Researcher: The target is a DUF4351 domain-containing protein from Lysinibacillus sp. FSL H8-0500, possibly just one domain of it, with this sequence: MSLVDRWRQEGLEEGLLKGLEKGREEGKAEGLAETTILLLTQKFGTVPLDMKEHITKMDAASLKILFINIFNFTKIEEVKYYLK

The starting binder is an antibody Fv: VH: QVQLQESGPGLVKPSETLSLTCTVSGGSSIGRLYSWGWIRQPPGKGLEWIGSIFVGEFTDYNPSLKSRVTISVDTSKNQFSLKMNSMTAADTAVYYCARRGIYIDSSTGTPSFTGFDYWGQGTLVTVSS VL: QSALTQPPSVSGAPGQRVAISCTGSSADSEISYEFHWYQQLPRTAPKLLIYGNGNRASGVPDRFSGSQSGTSASLVITGLQPEDEADYFCQSFDPILGAQVFGTGTKVTVL

Structure prediction before any mutation:
Amino acid sequence: MSLVDRWRQEGLEEGLLKGLEKGREEGKAEGLAETTILLLTQKFGTVPLDMKEHITKMDAASLKILFINIFNFTKIEEVKYYLK
Amino acid sequence: QVQLQESGPGLVKPSETLSLTCTVSGGSSIGRLYSWGWIRQPPGKGLEWIGSIFVGEFTDYNPSLKSRVTISVDTSKNQFSLKMNSMTAADTAVYYCARRGIYIDSSTGTPSFTGFDYWGQGTLVTVSS
Amino acid sequence: QSALTQPPSVSGAPGQRVAISCTGSSADSEISYEFHWYQQLPRTAPKLLIYGNGNRASGVPDRFSGSQSGTSASLVITGLQPEDEADYFCQSFDPILGAQVFGTGTKVTVL
């Protein structure tokens, strides 16, 4: 792992941990939905508008399952199996 | 260097609950950006993922086992645990705990899980009447 | 249910090349897999060799390499050595099942 790659990973860890803490403080579903959409956008570029709208309406339990699986997905289309 | 060690009973009676603990040492914290998992291997057979806990908070389970599995964490002891209800002979296996990290794909700059990079030595659990 | 199918065994003489295939059963064109590979010596835990389709884990010799396309992958061992005799497993996430799935395993024999 290069020094640049290490710095990118450390920044990701800090940002994710801060985003999860913010979600706990502001309301679990709202904060987790925001973080989920940001990560999907960073990973895949554009996230379809209807997908974003669905994610913002999901409850916290469903969002947690979607969130942990972002790092497992290889294509944005795979998110559809986790929209409930 | 990171080390994982399983502990728990090696013999469980049918219908009882298996309880295993994984102790993590060597500088890796359960609450950091890692996924901590349980995987089992019946003697002479392949590997089956049981479930994982991510950043000490989010659990995810193999759907085939979800109804009888619980994974929990004790951050003060840097441990995570597996409880599996209603054990049968088919559950006899070596049980491993293991870790996954996050890596950044150099071509896309996107985060993804690694494979399981650190494993415990495994503990045989026999379910016998 | 989604199995990652591997040949039960492959063999080679020292110094030769062997390849191990890993094939997912999904036909859905909207799914692709990210493959990881493990070596398991007798009576030991698996050891990560390759992650994210082609990245070698720390300390893994460059004679091990991985590649993949869609729902299939290959682990290649060049310059085969006696200590490479082991079981090898692929692993990937199946988004339909919602599970981590391991391959059926391949025994490598060094002749």

Where does it sit?

Modeller: On a mostly helical site. The heavy chain covers hydrophobic residues such as L12, L16, I68 and F71, while the light chain meets the F73–K75 loop and the helix bearing E78, Y81 and Y82. Binder residues take the prefix H: or L:, target residues take none, and numbering is sequential along each chain. All structures and changes in binding here come from computation, not measurement.

Researcher: What does L:F93Y/L:G98L do?

Modeller: It scores below the starting design, which remains the running best. L:F93 lies against N69, N72 and F73, and L:G98 grazes Y82. The variant cannot be placed reliably, so crowding by the added hydroxyl or the leucine is only a guess.

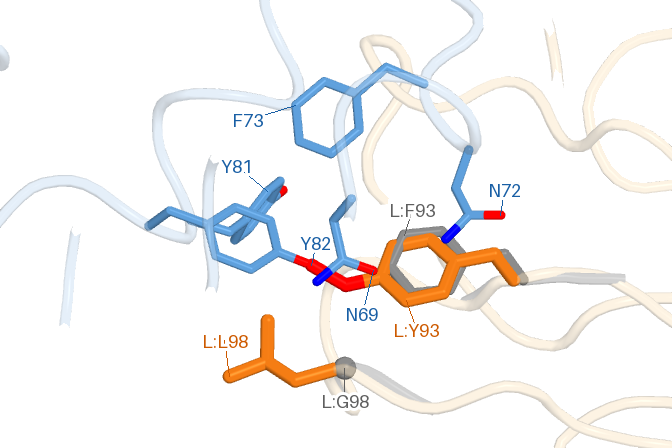
L:F93Y/L:G98L beside N69, N72, F73, Y81 and Y82, with old side chains gray, new ones orange and target residues blue. The close-ups each come from a single predicted structure, whose polar contacts are dashed; only those that persist from model to model count as bonds in the text.

Researcher: And H:P111G/L:I96H?

Modeller: Predicted binding is about the same, and neither swap is kept. Glycine gives up the proline's packing against L12 and F71 but retains the backbone hydrogen bond to K43. Histidine rests on Y81 as isoleucine does, and L:S32 picks up contact with K75.

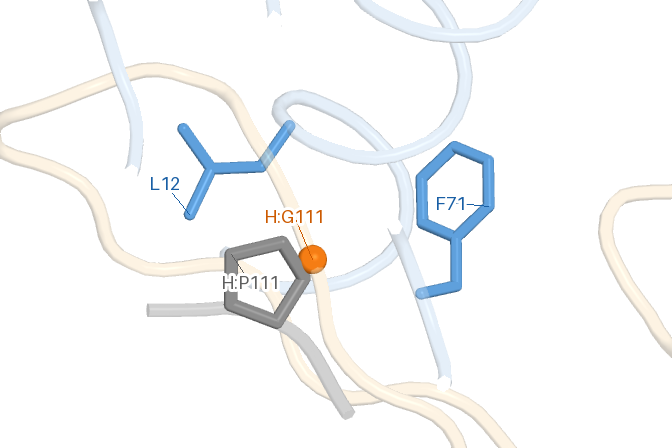
H:P111G with target residues L12 and F71.

Researcher: How about H:F58I/L:E34L?

Modeller: The modelled interface improves, making this the running best. H:F58 touches L20, K64 and F67, whereas isoleucine trades L20 for I68. A compact, branched side chain may fit that helix better. L:34 only brushes T74 in either form, though its contribution cannot be separated out.

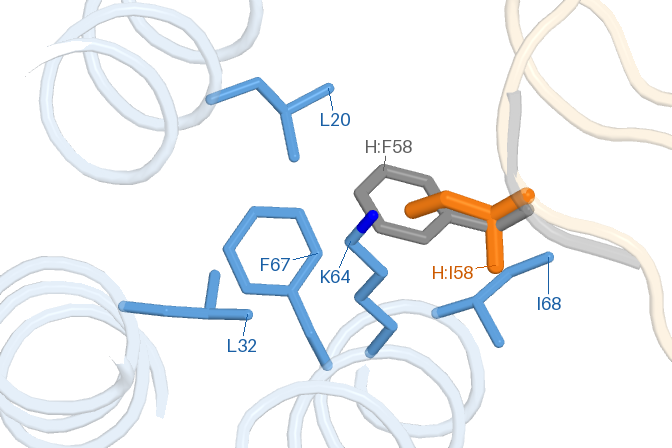
H:F58I among target residues L20, K64, F67 and I68.

Researcher: On that background, what comes of L:E30L/L:F93K?

Modeller: It is far less likely to bind, by the model, and has no dependable pose. L:E30 sits near the like-charged E77 but forms a salt bridge with K80, which leucine cannot make. Lysine puts a charge where L:F93 meets N69, N72, F73 and Y82. Either could be costly.

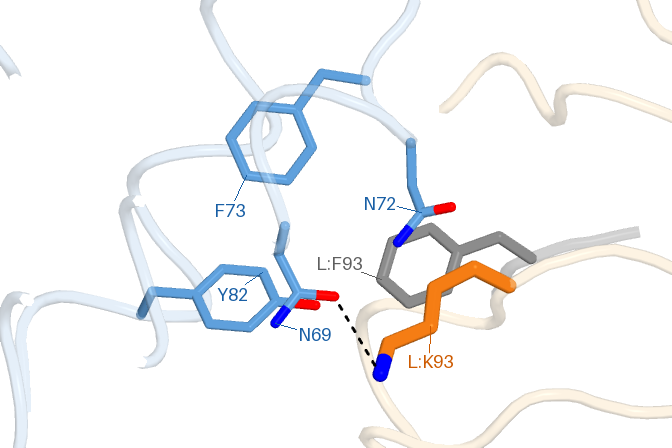
L:F93K with target residues N69, N72, F73 and Y82.

Researcher: What about H:F54N/L:S29T?

Modeller: The pair is predicted to weaken binding. H:F54 spans I68 and F71, while the smaller, polar asparagine reaches only I68. The salt bridge from H:E57 to R24 also goes. Since L:29 keeps its backbone bond to K75, I suspect the lost aromatic packing.

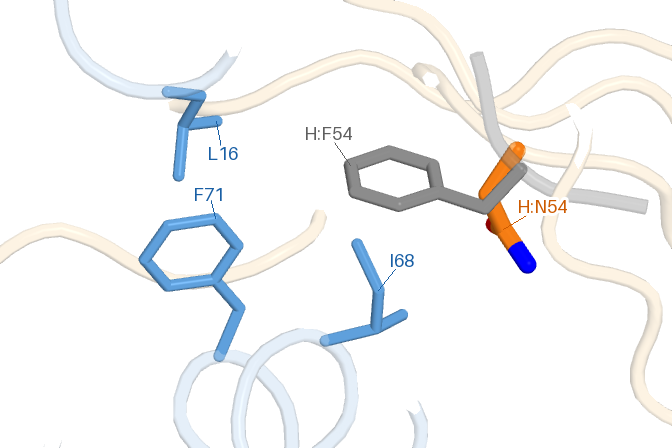
H:F54N near target residues L16, I68 and F71.

Researcher: And H:R32V/L:D28N?

Modeller: It scores about level with the running best, which stays. Valine loses the arginine's salt bridge to E13, and asparagine loses the aspartate's hydrogen bond to Y81. Such polar contacts may add little when water competes for the same groups.

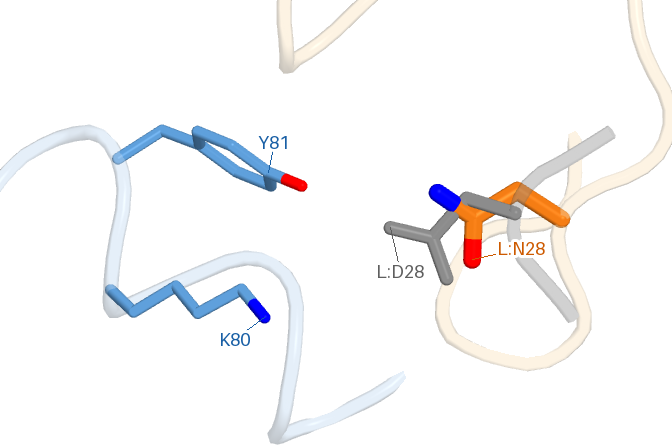
L:D28N beside target residues K80 and Y81.

Researcher: How does H:G56F/L:S32G fare?

Modeller: It is superior by the score, and both swaps carry forward. H:G56 has no stable contact, but phenylalanine lies across L20, E21 and R24. L:G32 keeps a backbone bond to E78 while losing contacts with T74 and K75. Elsewhere, H:D60 meets I68, and the H:E57–R24 and L:D28–Y81 links disappear. The added nonpolar surface plausibly outweighs those losses, although neither swap is tested alone.

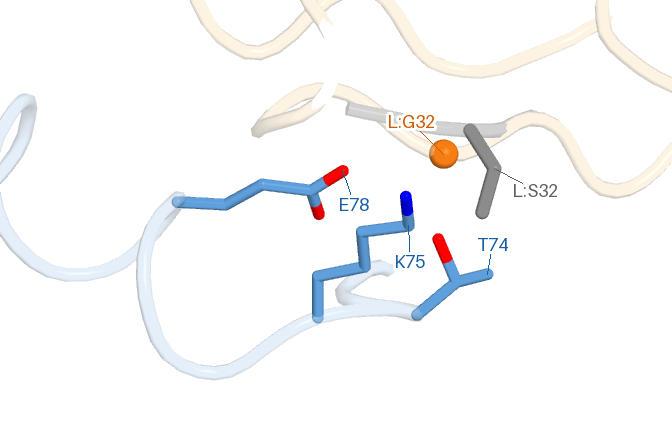
L:S32G with target residues T74, K75 and E78.

Researcher: What happens with H:D60R/L:P95Y?

Modeller: It scores far below the running best. H:D60 touches I68 and hydrogen-bonds to N69, and L:P95 rests on E78. Both replacements are much larger and one reverses a charge, but without a trustworthy pose the cause stays open.

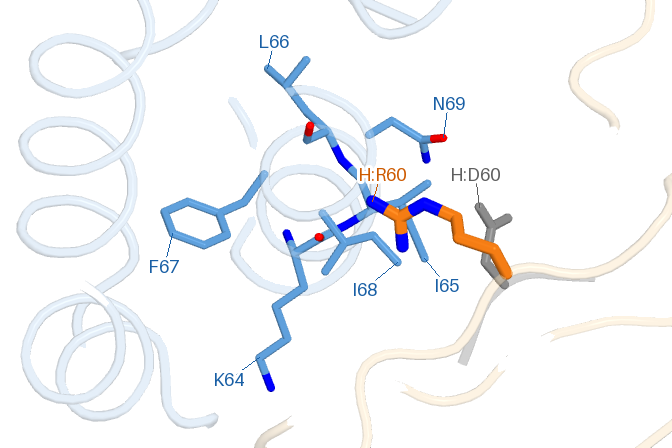
H:D60R overlaid on the earlier design's pose, beside target residues K64 through N69.

Researcher: And H:I102V/L:P95L?

Modeller: The modelled interface deteriorates. Valine still touches F71 and makes a backbone bond to Q9, while leucine extends from E78 to Y81 and Y82. H:S112 gains a bond to K43, but L:F93 loses Y82. These contacts hardly explain the decline; perhaps proline's rigidity helps shape the loop.

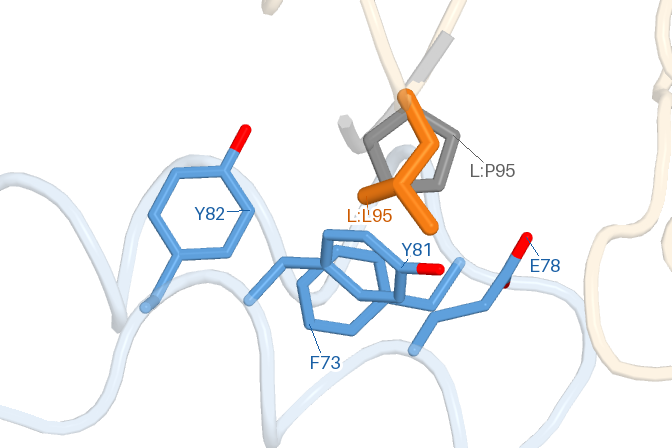
L:P95L among target residues F73, E78, Y81 and Y82.

Researcher: What is the effect of H:I58D/L:I96Y?

Modeller: It is predicted to weaken binding greatly. Aspartate stays against K64 and I68 and gains a salt bridge to R24, tyrosine stays on Y81, and new contacts appear elsewhere. Stripping water from a carboxylate beside I68 may cost more than the bridge repays, though the tyrosine could share the blame.

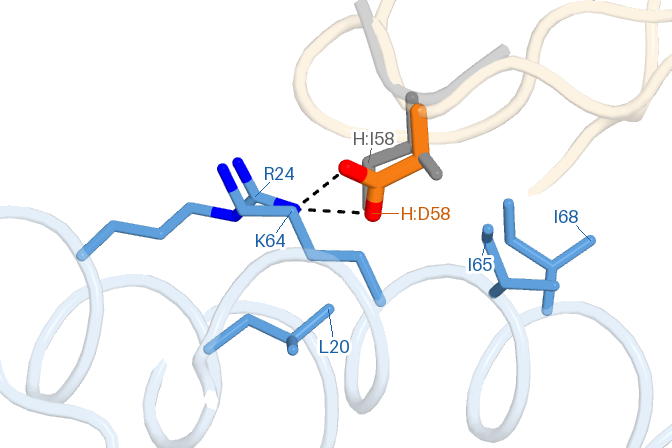
H:I58D with target residues L20, R24, K64 and I68.

Researcher: How about H:G31R/H:T110A?

Modeller: This design is more likely to bind, by the model, and becomes the running best. Arginine just grazes L17, where glycine has no lasting contact, and alanine lies on K43 as threonine does. Nearby, the H:G109 backbone bonds to Q42 and H:S112 to K43, while H:D60 leaves I68. The CDR-H3 loop may be settling more favorably, through either swap.

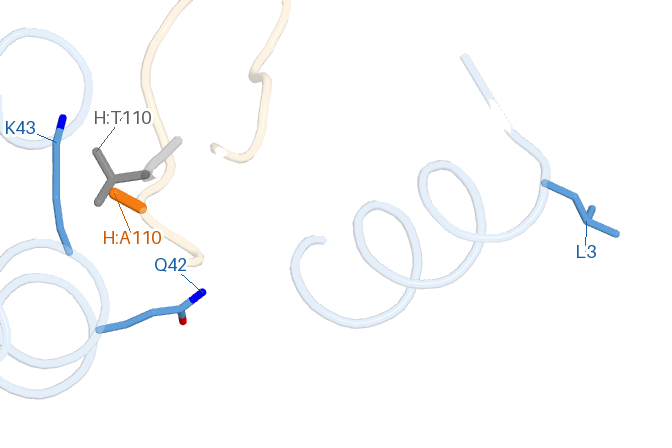
H:T110A near target residues Q42 and K43.

Researcher: What does L:S29G/L:F93I give?

Modeller: A design that is inferior by the score. Glycine preserves the backbone bond to K75, but isoleucine keeps only N72, dropping N69, F73 and Y82. H:G109 loses Q42, H:F113 loses I68 and L:P95 loses E78. New contacts from H:D60 and L:D28 apparently fail to compensate.

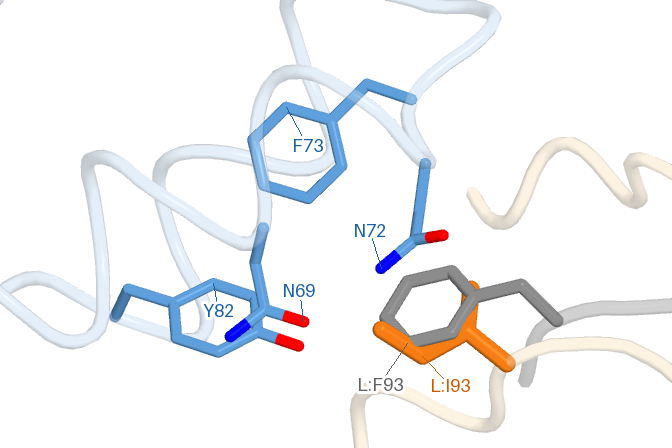
L:F93I beside target residues N69, N72, F73 and Y82.

Researcher: And H:P111L/L:F93L?

Modeller: Predicted binding hardly changes, so the running best stands. H:L111 retains L12 and F71 and reaches L39 and Q42. L:L93 holds N72 and F73 but not N69 or Y82, and both H:F113 and L:Q100 lose N72. Gains in one region may offset losses in the other.

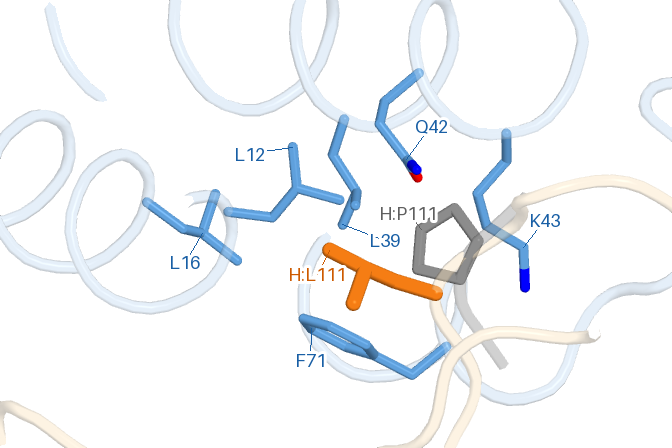
H:P111L among target residues L12, L39, Q42, K43 and F71.

Researcher: What about H:D60Y/L:D28E?

Modeller: It scores below the running best. Tyrosine exchanges the aspartate's hydrogen bond to N69 for packing against I68, and L:28 remains at the fringe of Y81. Y82 loses L:F93 but gains a backbone bond with L:P95. A small polar residue may suit H:60 better than a bulky one.

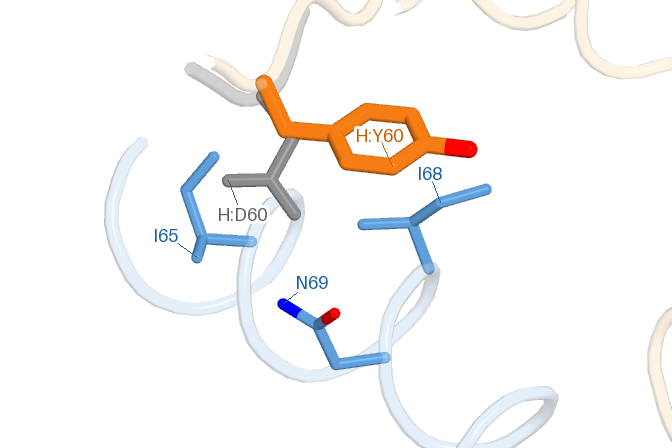
H:D60Y with target residues I65, I68 and N69.

Researcher: How does L:Y33T/L:P95Y compare?

Modeller: By the model, it is less likely to bind. Threonine hydrogen-bonds to T74, which L:Y33 only skims, and L:Y95 bonds to E78 while adding F73, Y81 and Y82. However, L:S29 loses K75, and L:E30 shifts from E77 and its K80 salt bridge to Y81. The new contacts seem to come at the expense of CDR-L1's existing ones.

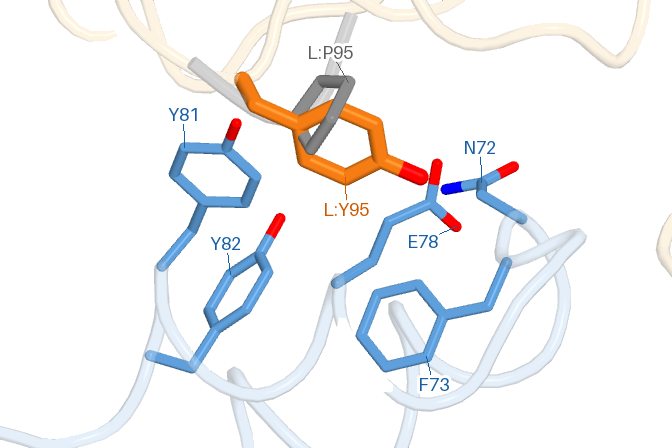
L:P95Y among target residues F73, E78, Y81 and Y82.

Researcher: And H:I104W/L:F93S?

Modeller: It roughly ties with the running best and is not kept. Tryptophan touches L12 and E13 instead of Q9 and L12, while serine retains only N72. H:D60 and H:P111 find new packing, but several CDR-H3 contacts go. Either these shifts compensate for the missing ring, or L:F93 matters less than its contacts suggest.

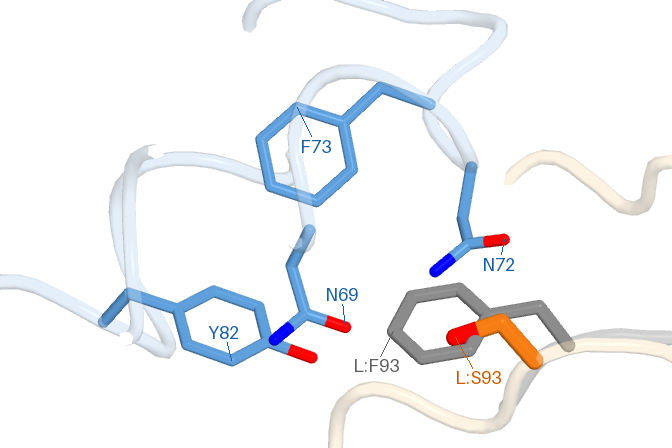
L:F93S near target residues N69, N72, F73 and Y82.

Researcher: What comes of H:S106K/L:G32H?

Modeller: The modelled interface deteriorates. H:106 stays peripheral, brushing D5 instead of R8. Histidine adds packing against K75, but of the backbone bonds that L:G32 now makes to T74 and E78, it keeps only the first. L:S29 also loses K75 and L:E30 loses E77, suggesting that bulk here unsettles the loop.

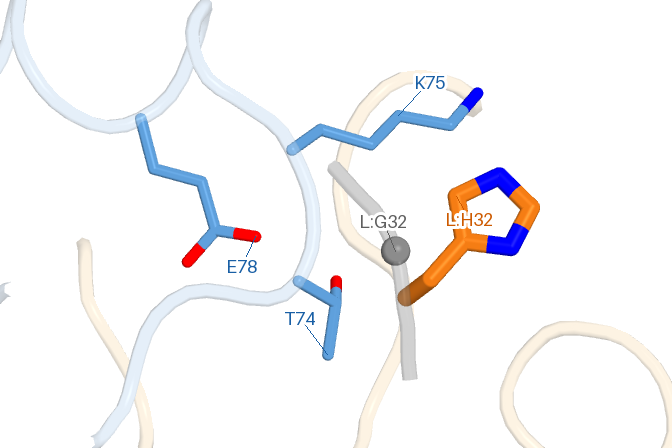
L:G32H beside target residues T74, K75 and E78.

Researcher: How about H:S106P/H:F113K?

Modeller: That pair is predicted to weaken binding. Proline scarcely reaches the target. Lysine keeps the packing and backbone bond with F71 but lacks the phenylalanine's contacts with I68 and N72, and H:F54 shifts from F71 to F67. Disruption of this aromatic cluster is a plausible cause.

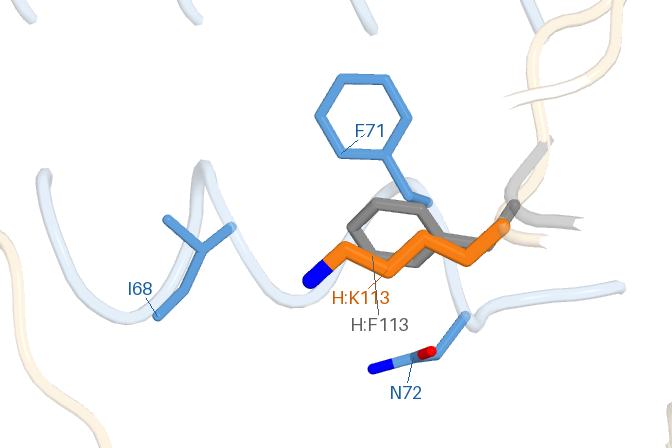
H:F113K with target residues I68, F71 and N72.

Researcher: Which design is best overall?

Modeller: The one combining H:F58I/L:E34L, H:G56F/L:S32G and H:G31R/H:T110A. It scores far above the start, and its interface is predicted with confidence: VH: QVQLQESGPGLVKPSETLSLTCTVSGGSSIRRLYSWGWIRQPPGKGLEWIGSIFVFEITDYNPSLKSRVTISVDTSKNQFSLKMNSMTAADTAVYYCARRGIYIDSSTGAPSFTGFDYWGQGTLVTVSS VL: QSALTQPPSVSGAPGQRVAISCTGSSADSEIGYLFHWYQQLPRTAPKLLIYGNGNRASGVPDRFSGSQSGTSASLVITGLQPEDEADYFCQSFDPILGAQVFGTGTKVTVL

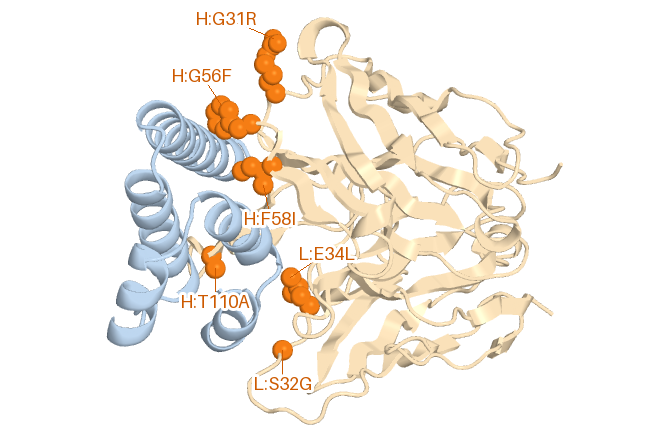
The final complex, with the target pale blue, the binder pale orange and side chains that differ from the start as orange spheres.

Researcher: So what does this target want from a binder?

Modeller: The predictions favor a hydrophobic heavy-chain surface: aromatic rings at H:54 and H:113 around I68 and F71, another at H:56 across L20, E21 and R24, and a branched nonpolar residue at H:58 against K64 and I68. Around it, they favor hydrogen bonds from CDR-H3 to Q42 and K43, with a small residue at H:110, and aspartate at H:60 facing N69.

On the light chain they favor glycine at L:32, glutamate at L:30 opposite K80, and proline at L:95. Phenylalanine fits L:93, although leucine and serine are tolerated alongside larger CDR-H3 residues. Since every swap comes paired, these preferences are inferences. The predictions argue against charges at H:58, H:113 or L:93, a small polar residue at H:54, and bulk at H:60, L:32 or L:95, even where it adds contacts.